Interviewer: The target is TrbC, a type-F conjugative transfer system pilin assembly protein from Acinetobacter baumannii.

Its sequence: ENNYYDIISMSYLFLSCTEKRKAENKKNVDGILAFASLSMPKDALNKLVTDVTKAGGVVVFRGFKDGNYMEMAKAISQIGVKSANIQINPNAFKQYRVDSVPAIVLVKPRAEENLDEEGCVLPENHSKITGDISLEYALEQMEKKETAELSQIAKRYLTFLKGANQ

The starting nanobody, numbered sequentially: EVQLQESGGGLVQAGGSLRLSCAASGSISSYNYLGWYRQAPGKQREVVAVIRSSGSLRYVDSVKGRFTISRDNAKNTVYLQMNSLKPEDTAVYYCNVRSVGSVIDNEWGKGTLVTVSS

This is the structural model for those sequences.
């Protein structure tokens, strides 16, 4: 009876968009956000969740399945990745201008403290890539195409994902 | 993939004006962000002004009211009009275009030096 609550009550589940101001200091480190939907093909979703969890990132969904917490918990448990860091956060979709999934976002420390006038994270404070792509490909593109801090962060996550003893 | 070339930099007295141009080797109409950044000696590159594909404009506080970013899609050129220049504006100014999709396209110019004498 407690098993799927444990999956859903991971570090970010109860830190939704309504709680983001209380948790803004938790963004003192860089991070990976992977935006997903249960409408994605099952194998693609499973691989994304697996890779993101391995890298220490967060998988973000827009809302509850059918508007129901319990149905969402059941669907997430069926993904087959234990200890996944799952967040339901519709505000993050808005803040990173995520209109389609999957999307991989790499974030600088404290990126959410400097928003544009529309409430969105500044382009210089994150890197985003969208489409049916792997986390490894996304990080490779970010390492190659981004400069300065973002490129270095991407390189560190890429090394970690590829199984160098982290 | 496009190449960017800045021009219009130079030496100017405080209170003066300069207009920077950034000529692109190809179309700029498809990029999500067009912008100007600057880097003073010993400092990190910082944003100066950004224009989104929607037309939204953003300026760093220190240049608001003095600098104006604009674009001409037909000429594939981005401009920065800099008025009321201050010695603190001395830096190399870089043009940037950025697009997001299934690939990242993030291109920088080589920079143009602006020196503002007191």
């Amino acid at each position: 009876e407690n098993n799927y609550y444990d999956i859903i009550s991971m570090s970010y589940l109860f830190l939704s968009c309504t709680e983001k101001r209380k948790a803004e200091n938790k963004k003192n480190v860089d991070g990976i956000l992977a935006f997903a939907s249960l409408s994605m093909p099952k194998d693609a979703l499973n691989k994304l969740v697996t890779d993101v969890t391995k890298a220490g990132g967060v998988v973000v969904f827009r809302g509850f399945k059918d508007g129901n917490y319990m149905e969402m918990a059941k669907a997430i448990s069926q993904i087959g990745v234990k200890s996944a860091n799952i967040q339901i956060n519709p505000n993050a979709f808005k803040q990173y201008r995520v209109d389609s999934v999957p999307a991989i976002v790499l974030v600088k420390p404290r990126a959410e403290e400097n928003l544009d006038e529309e409430g969105c994270v500044l382009p210089e404070n994150h890197s985003k890539i969208t489409g049916d792509i792997s986390l490894e490909y996304a990080l490779e593109q970010m390492e190659k195409k981004e400069t300065a801090e973002l490129s270095q962060i991407a390189k560190r996550y890429l090394t970690f994902l590829k199984g160098a003893n982290q | 993939e496009v190449q960017l070339q800045e021009s219009g930099g130079g030496l100017v007295q405080a209170g003066g004006s300069l207009r920077l141009s950034c000529a692109a080797s190809g179309s700029i109409s498809s990029y999500n962000y067009l912008g100007w950044y600057r880097q003073a000696p010993g400092k990190q590159r910082e944003v100066v002004a950004v224009i989104r594909s929607s037309g939204s404009l953003r300026y760093v506080d220190s240049v608001k009211g003095r600098f104006t970013i604009s674009r001409d899609n037909a000429k594939n050129t981005v401009y920065l009009q800099m008025n009321s220049l201050k010695p603190e504006d001395t830096a190399v100014y870089y043009c940037n275009v950025r697009s997001v999709g299934s690939v990242i396209d993030n291109e920088w110019g080589k920079g143009t030096l602006v020196t503002v004498s007191s």

Designer: All structures and binding effects here are computed, not measured.

Interviewer: In the binder's CDR3, R98 forms a salt bridge with target E146 and hydrogen-bonds to the backbone of target H126. What does R98P do?

Designer: It ranks far lower than the start, with no reliable pose. Proline can make neither interaction and may also distort the loop.

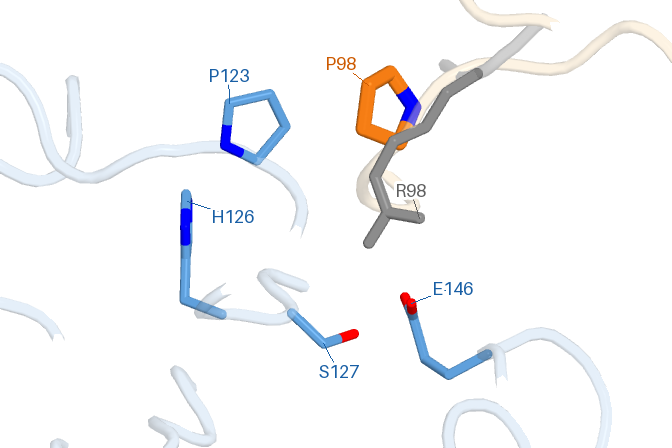
R98P is shown with the old side chain in gray, the new in orange, and target P123, H126, S127 and E146 in blue. These views use one predicted model apiece and draw its polar contacts as dashes; the text counts only contacts that most of the models share.

Interviewer: What about V100F? That CDR3 valine rests against target K128.

Designer: The predicted effect is positive, making this the best design so far. F100 lies against target R97, and its backbone hydrogen-bonds to target K128. Binder S102 and V103 gain contacts with target I129 and Q141, respectively. The ring may suit arginine's flat, charged end and help seat the loop.

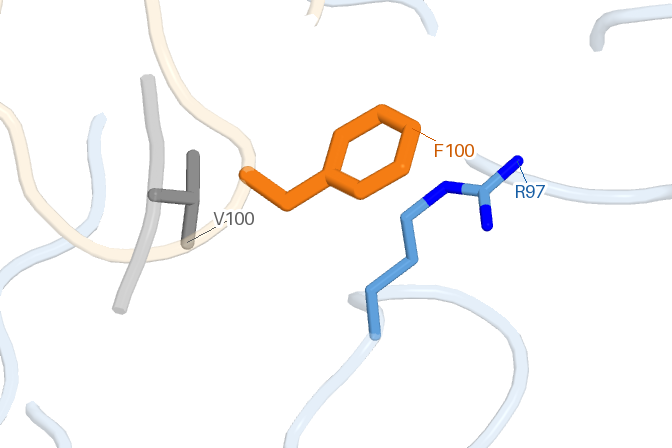
V100F is shown beside target R97, with the old binder laid onto the new pose.

Interviewer: With F100 kept, the backbone of CDR3's N106 hydrogen-bonds to target K145. How does N106R fare?

Designer: It is a much poorer predicted binder and cannot be placed with confidence. A long, positive side chain may fit badly beside that lysine.

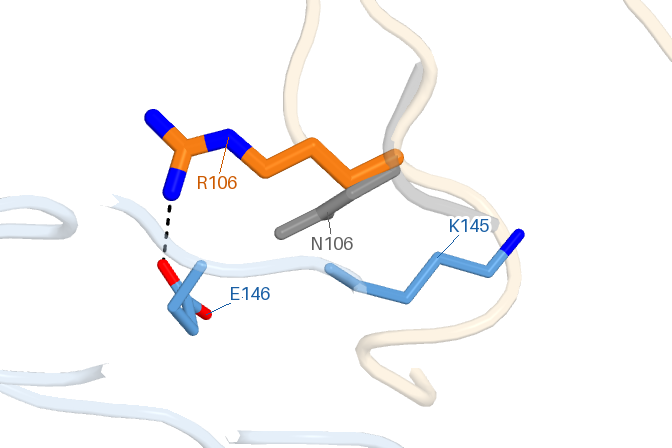
N106R is shown with target K145 and E146.

Interviewer: V103 in CDR3 pairs backbone to backbone with target K128 and touches I129, Q141, K145 and E146. What happens with V103I?

Designer: It ranks far lower. Isoleucine keeps the backbone bond and most contacts, trading packing on target Q141 for K128 and M142. These contacts don't explain so large a drop.

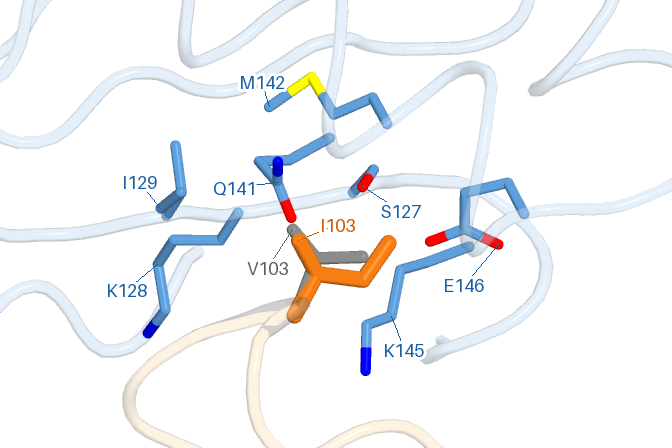
V103I is shown among target K128, I129, Q141, M142, K145 and E146.

Interviewer: And V103T, which puts a hydroxyl among that valine's neighbors?

Designer: The predicted effect is negative. Threonine keeps the backbone pairing and adds hydrogen bonds to target S127 and K128, but binder F100 loses its bond to K128, and binder S102 and I104 leave target I129. The new bonds may come at the expense of the loop's fit.

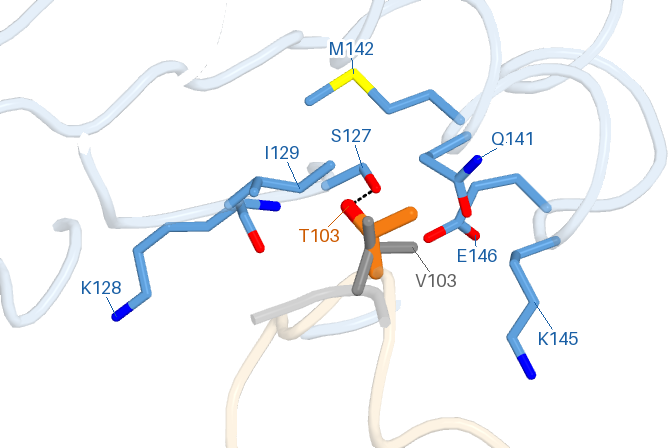
V103T is shown among target S127, K128, I129, Q141, M142 and K145.

Interviewer: What does N106Y do, at the residue bonded to target K145?

Designer: The variant ranks far lower. Tyrosine only grazes target K145 and E146, and salt bridges vanish between binder R98 and E146 and between binder E107 and K145. The bulky ring probably disrupts this polar cluster.

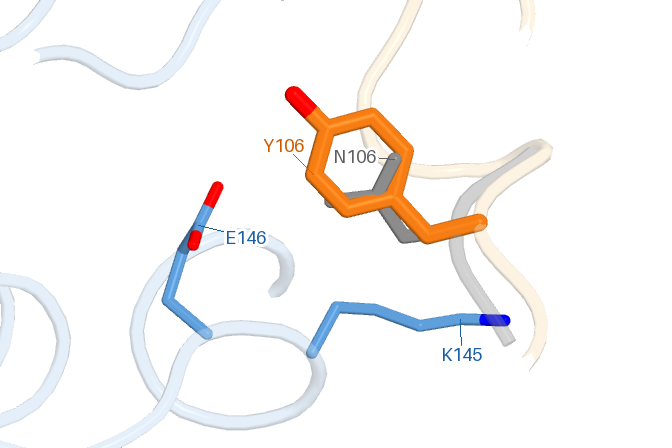
N106Y is shown with target K145 and E146.

Interviewer: R98S puts a small polar residue in place of the arginine paired with target E146. What follows?

Designer: A strongly negative predicted effect, and no dependable pose. Serine is uncharged and probably too short to reach the glutamate.

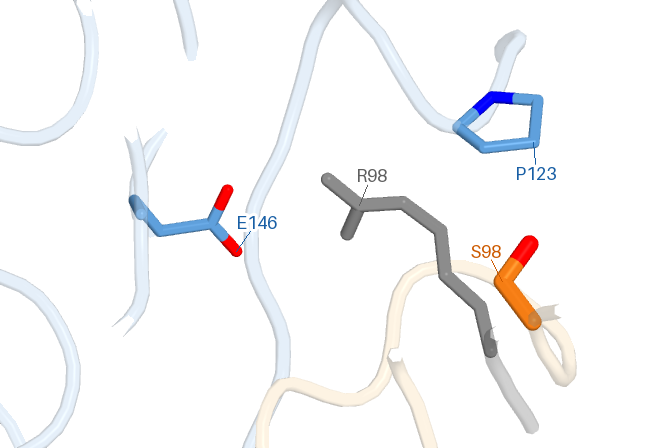
R98S is shown with target P123 and E146.

Interviewer: How about V103Y, placing a ring where valine meets target I129 and Q141?

Designer: The ranking is about level, so valine stays. Tyrosine merely brushes target I129. Binder R52 and S56 gain contacts with target R97 and E118, while framework Q44 and R45 lose theirs with target T147 to E149. The gains and losses may cancel.

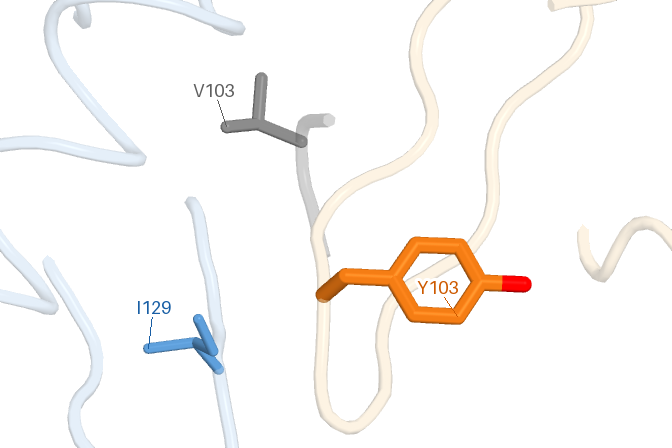
V103Y is shown beside target I129, with the old binder laid onto the new pose.

Interviewer: N106E brings a negative charge to the residue contacting target K145. How does it rank?

Designer: Far lower, with no trustworthy pose. Glutamate could attract the lysine, but neighboring target E146 may repel it. Since arginine and tyrosine also fare badly, size may matter more than charge.

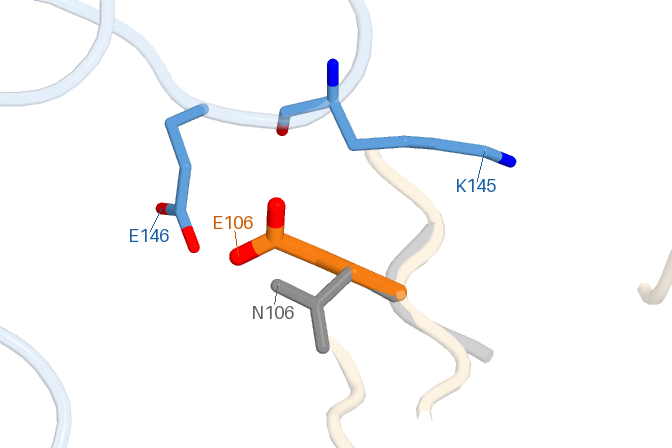
N106E is shown with target K145 and E146, with the variant laid onto the earlier pose.

Interviewer: In CDR2, R52 forms salt bridges with target D116 and E118 but sits near the positive target R97. What does R52E do?

Designer: The predicted effect is roughly neutral, and arginine stays. Glutamate loses those bridges and lies near the negative D116, apparently exchanging one repulsion for another on a patch of mixed charge.

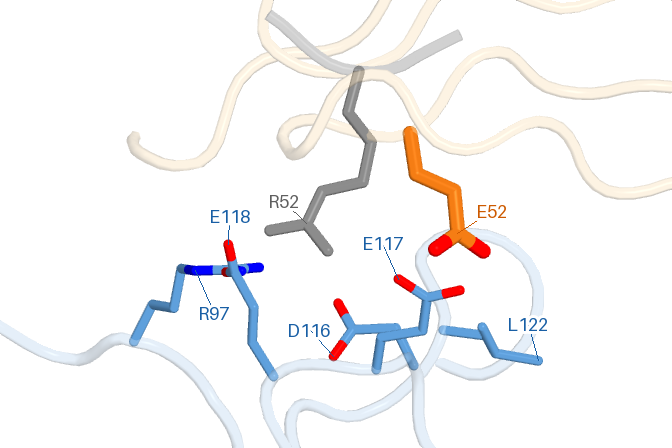
R52E is shown with target R97, D116 and E118.

Interviewer: CDR1's Y33 leans on target P123. What about Y33K?

Designer: That is a far poorer predicted binder, whose placement is uncertain. A flexible, charged lysine probably cannot replace a flat ring against proline.

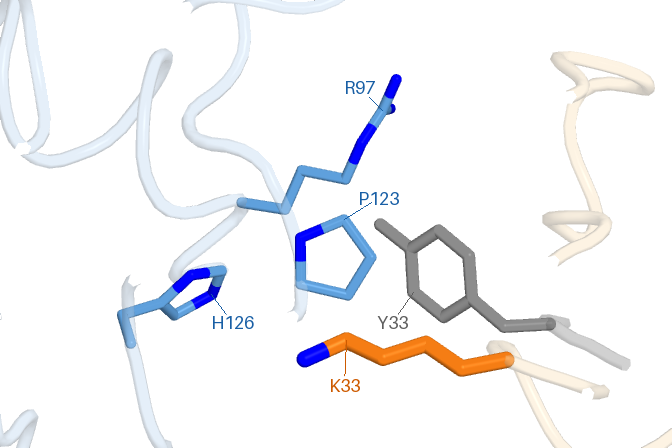
Y33K is shown with target R97, P123 and H126.

Interviewer: And V103N, at the valine whose backbone pairs with target K128?

Designer: It ranks much lower. Asparagine only skims target I129 and T130, and both it and binder F100 lack the backbone bond to K128. A polar amide may be unsuited to valine's packed site.

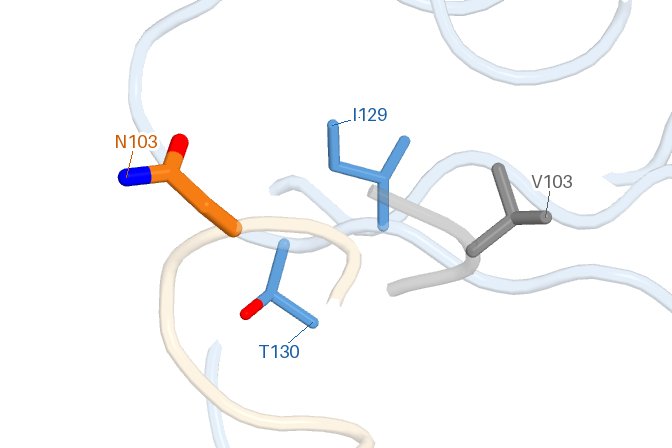
V103N is shown with target I129 and T130, with the old binder laid onto the new pose.

Interviewer: R98G removes the side chain that pairs with target E146. What is the result?

Designer: The predicted effect is strongly negative, with no convincing pose. Proline, serine and glycine all fare alike, which points to the missing arginine as the cause.

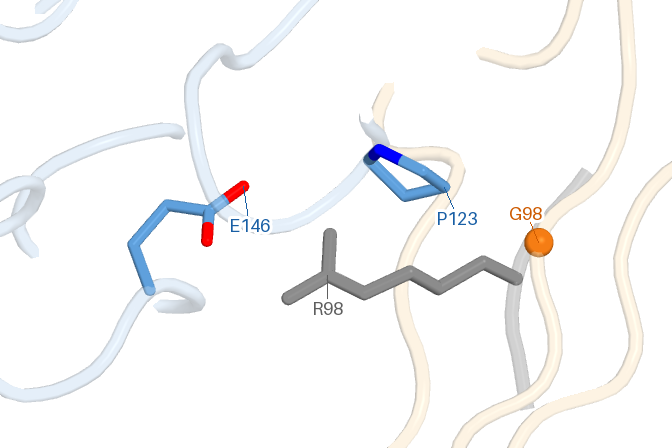
R98G is shown with target P123 and E146.

Interviewer: Y33F takes the hydroxyl off the ring touching target P123. How does it compare?

Designer: It ranks about the same, so tyrosine stays. Phenylalanine still rests on P123, suggesting the hydroxyl adds little.

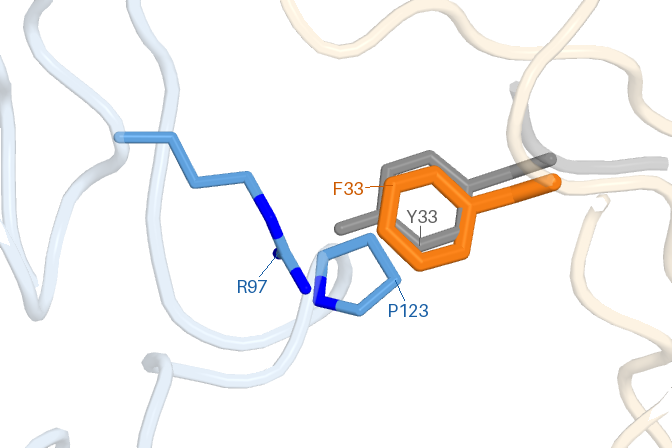
Y33F is shown with target R97 and P123.

Interviewer: R58 in CDR2 lies along target L122 and forms a salt bridge with E124. What does R58M do?

Designer: It gives a much poorer predicted binder. Methionine loses the bridge and hardly reaches L122. The charge pair may be what holds the side chain against the leucine.

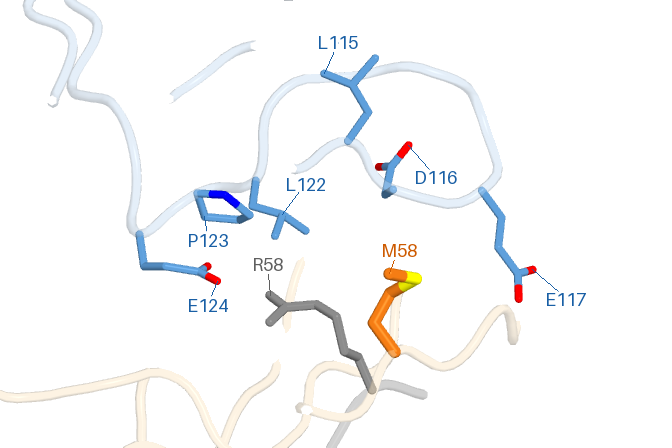
R58M is shown with target L122, P123 and E124.

Interviewer: What about Y33A, leaving a methyl group where the ring meets target P123?

Designer: It ranks far lower, and alanine makes no lasting target contact. Together with lysine and phenylalanine, this suggests the aromatic ring is what counts.

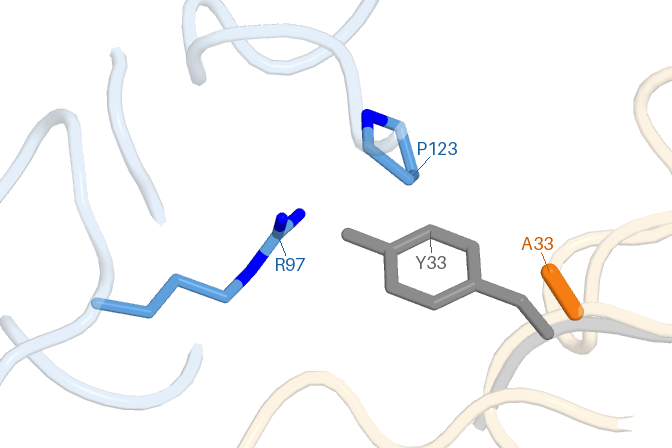
Y33A is shown with target R97 and P123.

Interviewer: S102 in CDR3 touches target I129. How does S102P fare?

Designer: It ranks higher and becomes the best design so far. Proline has only faint contact with target I129 and T130, but the pose shifts. Binder R98 gains packing and a hydrogen bond with target P123, and binder R52 meets target R97, while framework Q44 and R45 lose contacts. Proline may stiffen the loop in a favorable shape.

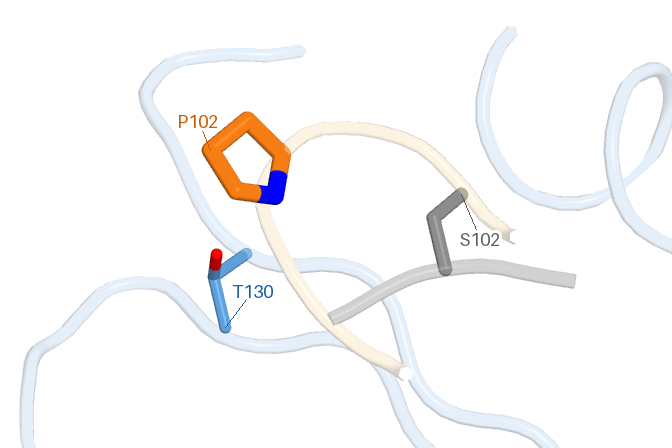
S102P is shown beside target T130, with the old binder laid onto the new pose.

Interviewer: Which design is best overall?

Designer: V100F/S102P, a far better predicted binder than the start, with a confidently modelled interface.

Its sequence: EVQLQESGGGLVQAGGSLRLSCAASGSISSYNYLGWYRQAPGKQREVVAVIRSSGSLRYVDSVKGRFTISRDNAKNTVYLQMNSLKPEDTAVYYCNVRSFGPVIDNEWGKGTLVTVSS

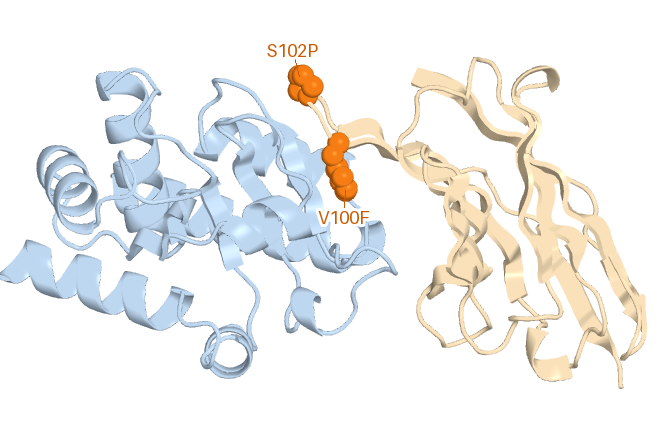
The whole complex is shown with the target pale blue, the binder pale orange and V100F/S102P as orange spheres.

Interviewer: What does this target want from a binder?

Designer: In CDR3, the predictions favor phenylalanine at 100, now against target P123 and H126 to K128, and proline at 102. They favor arginine at 98 for target E146 and a compact asparagine at 106 for the backbone of target K145. Binder G101 bonds to target T130, and binder I104 nestles among target I129, Q141, M142 and K145, though no variant tests either.

Elsewhere, they favor an aromatic ring at 33 against target P123 and arginine at 58 for target L122 and E124, while 52 tolerates charge reversal. They disfavor losing that ring or the arginines at 58 and 98, and enlarging 106. At 103 they favor keeping valine: tyrosine is tolerated, but isoleucine, threonine and asparagine all rank lower.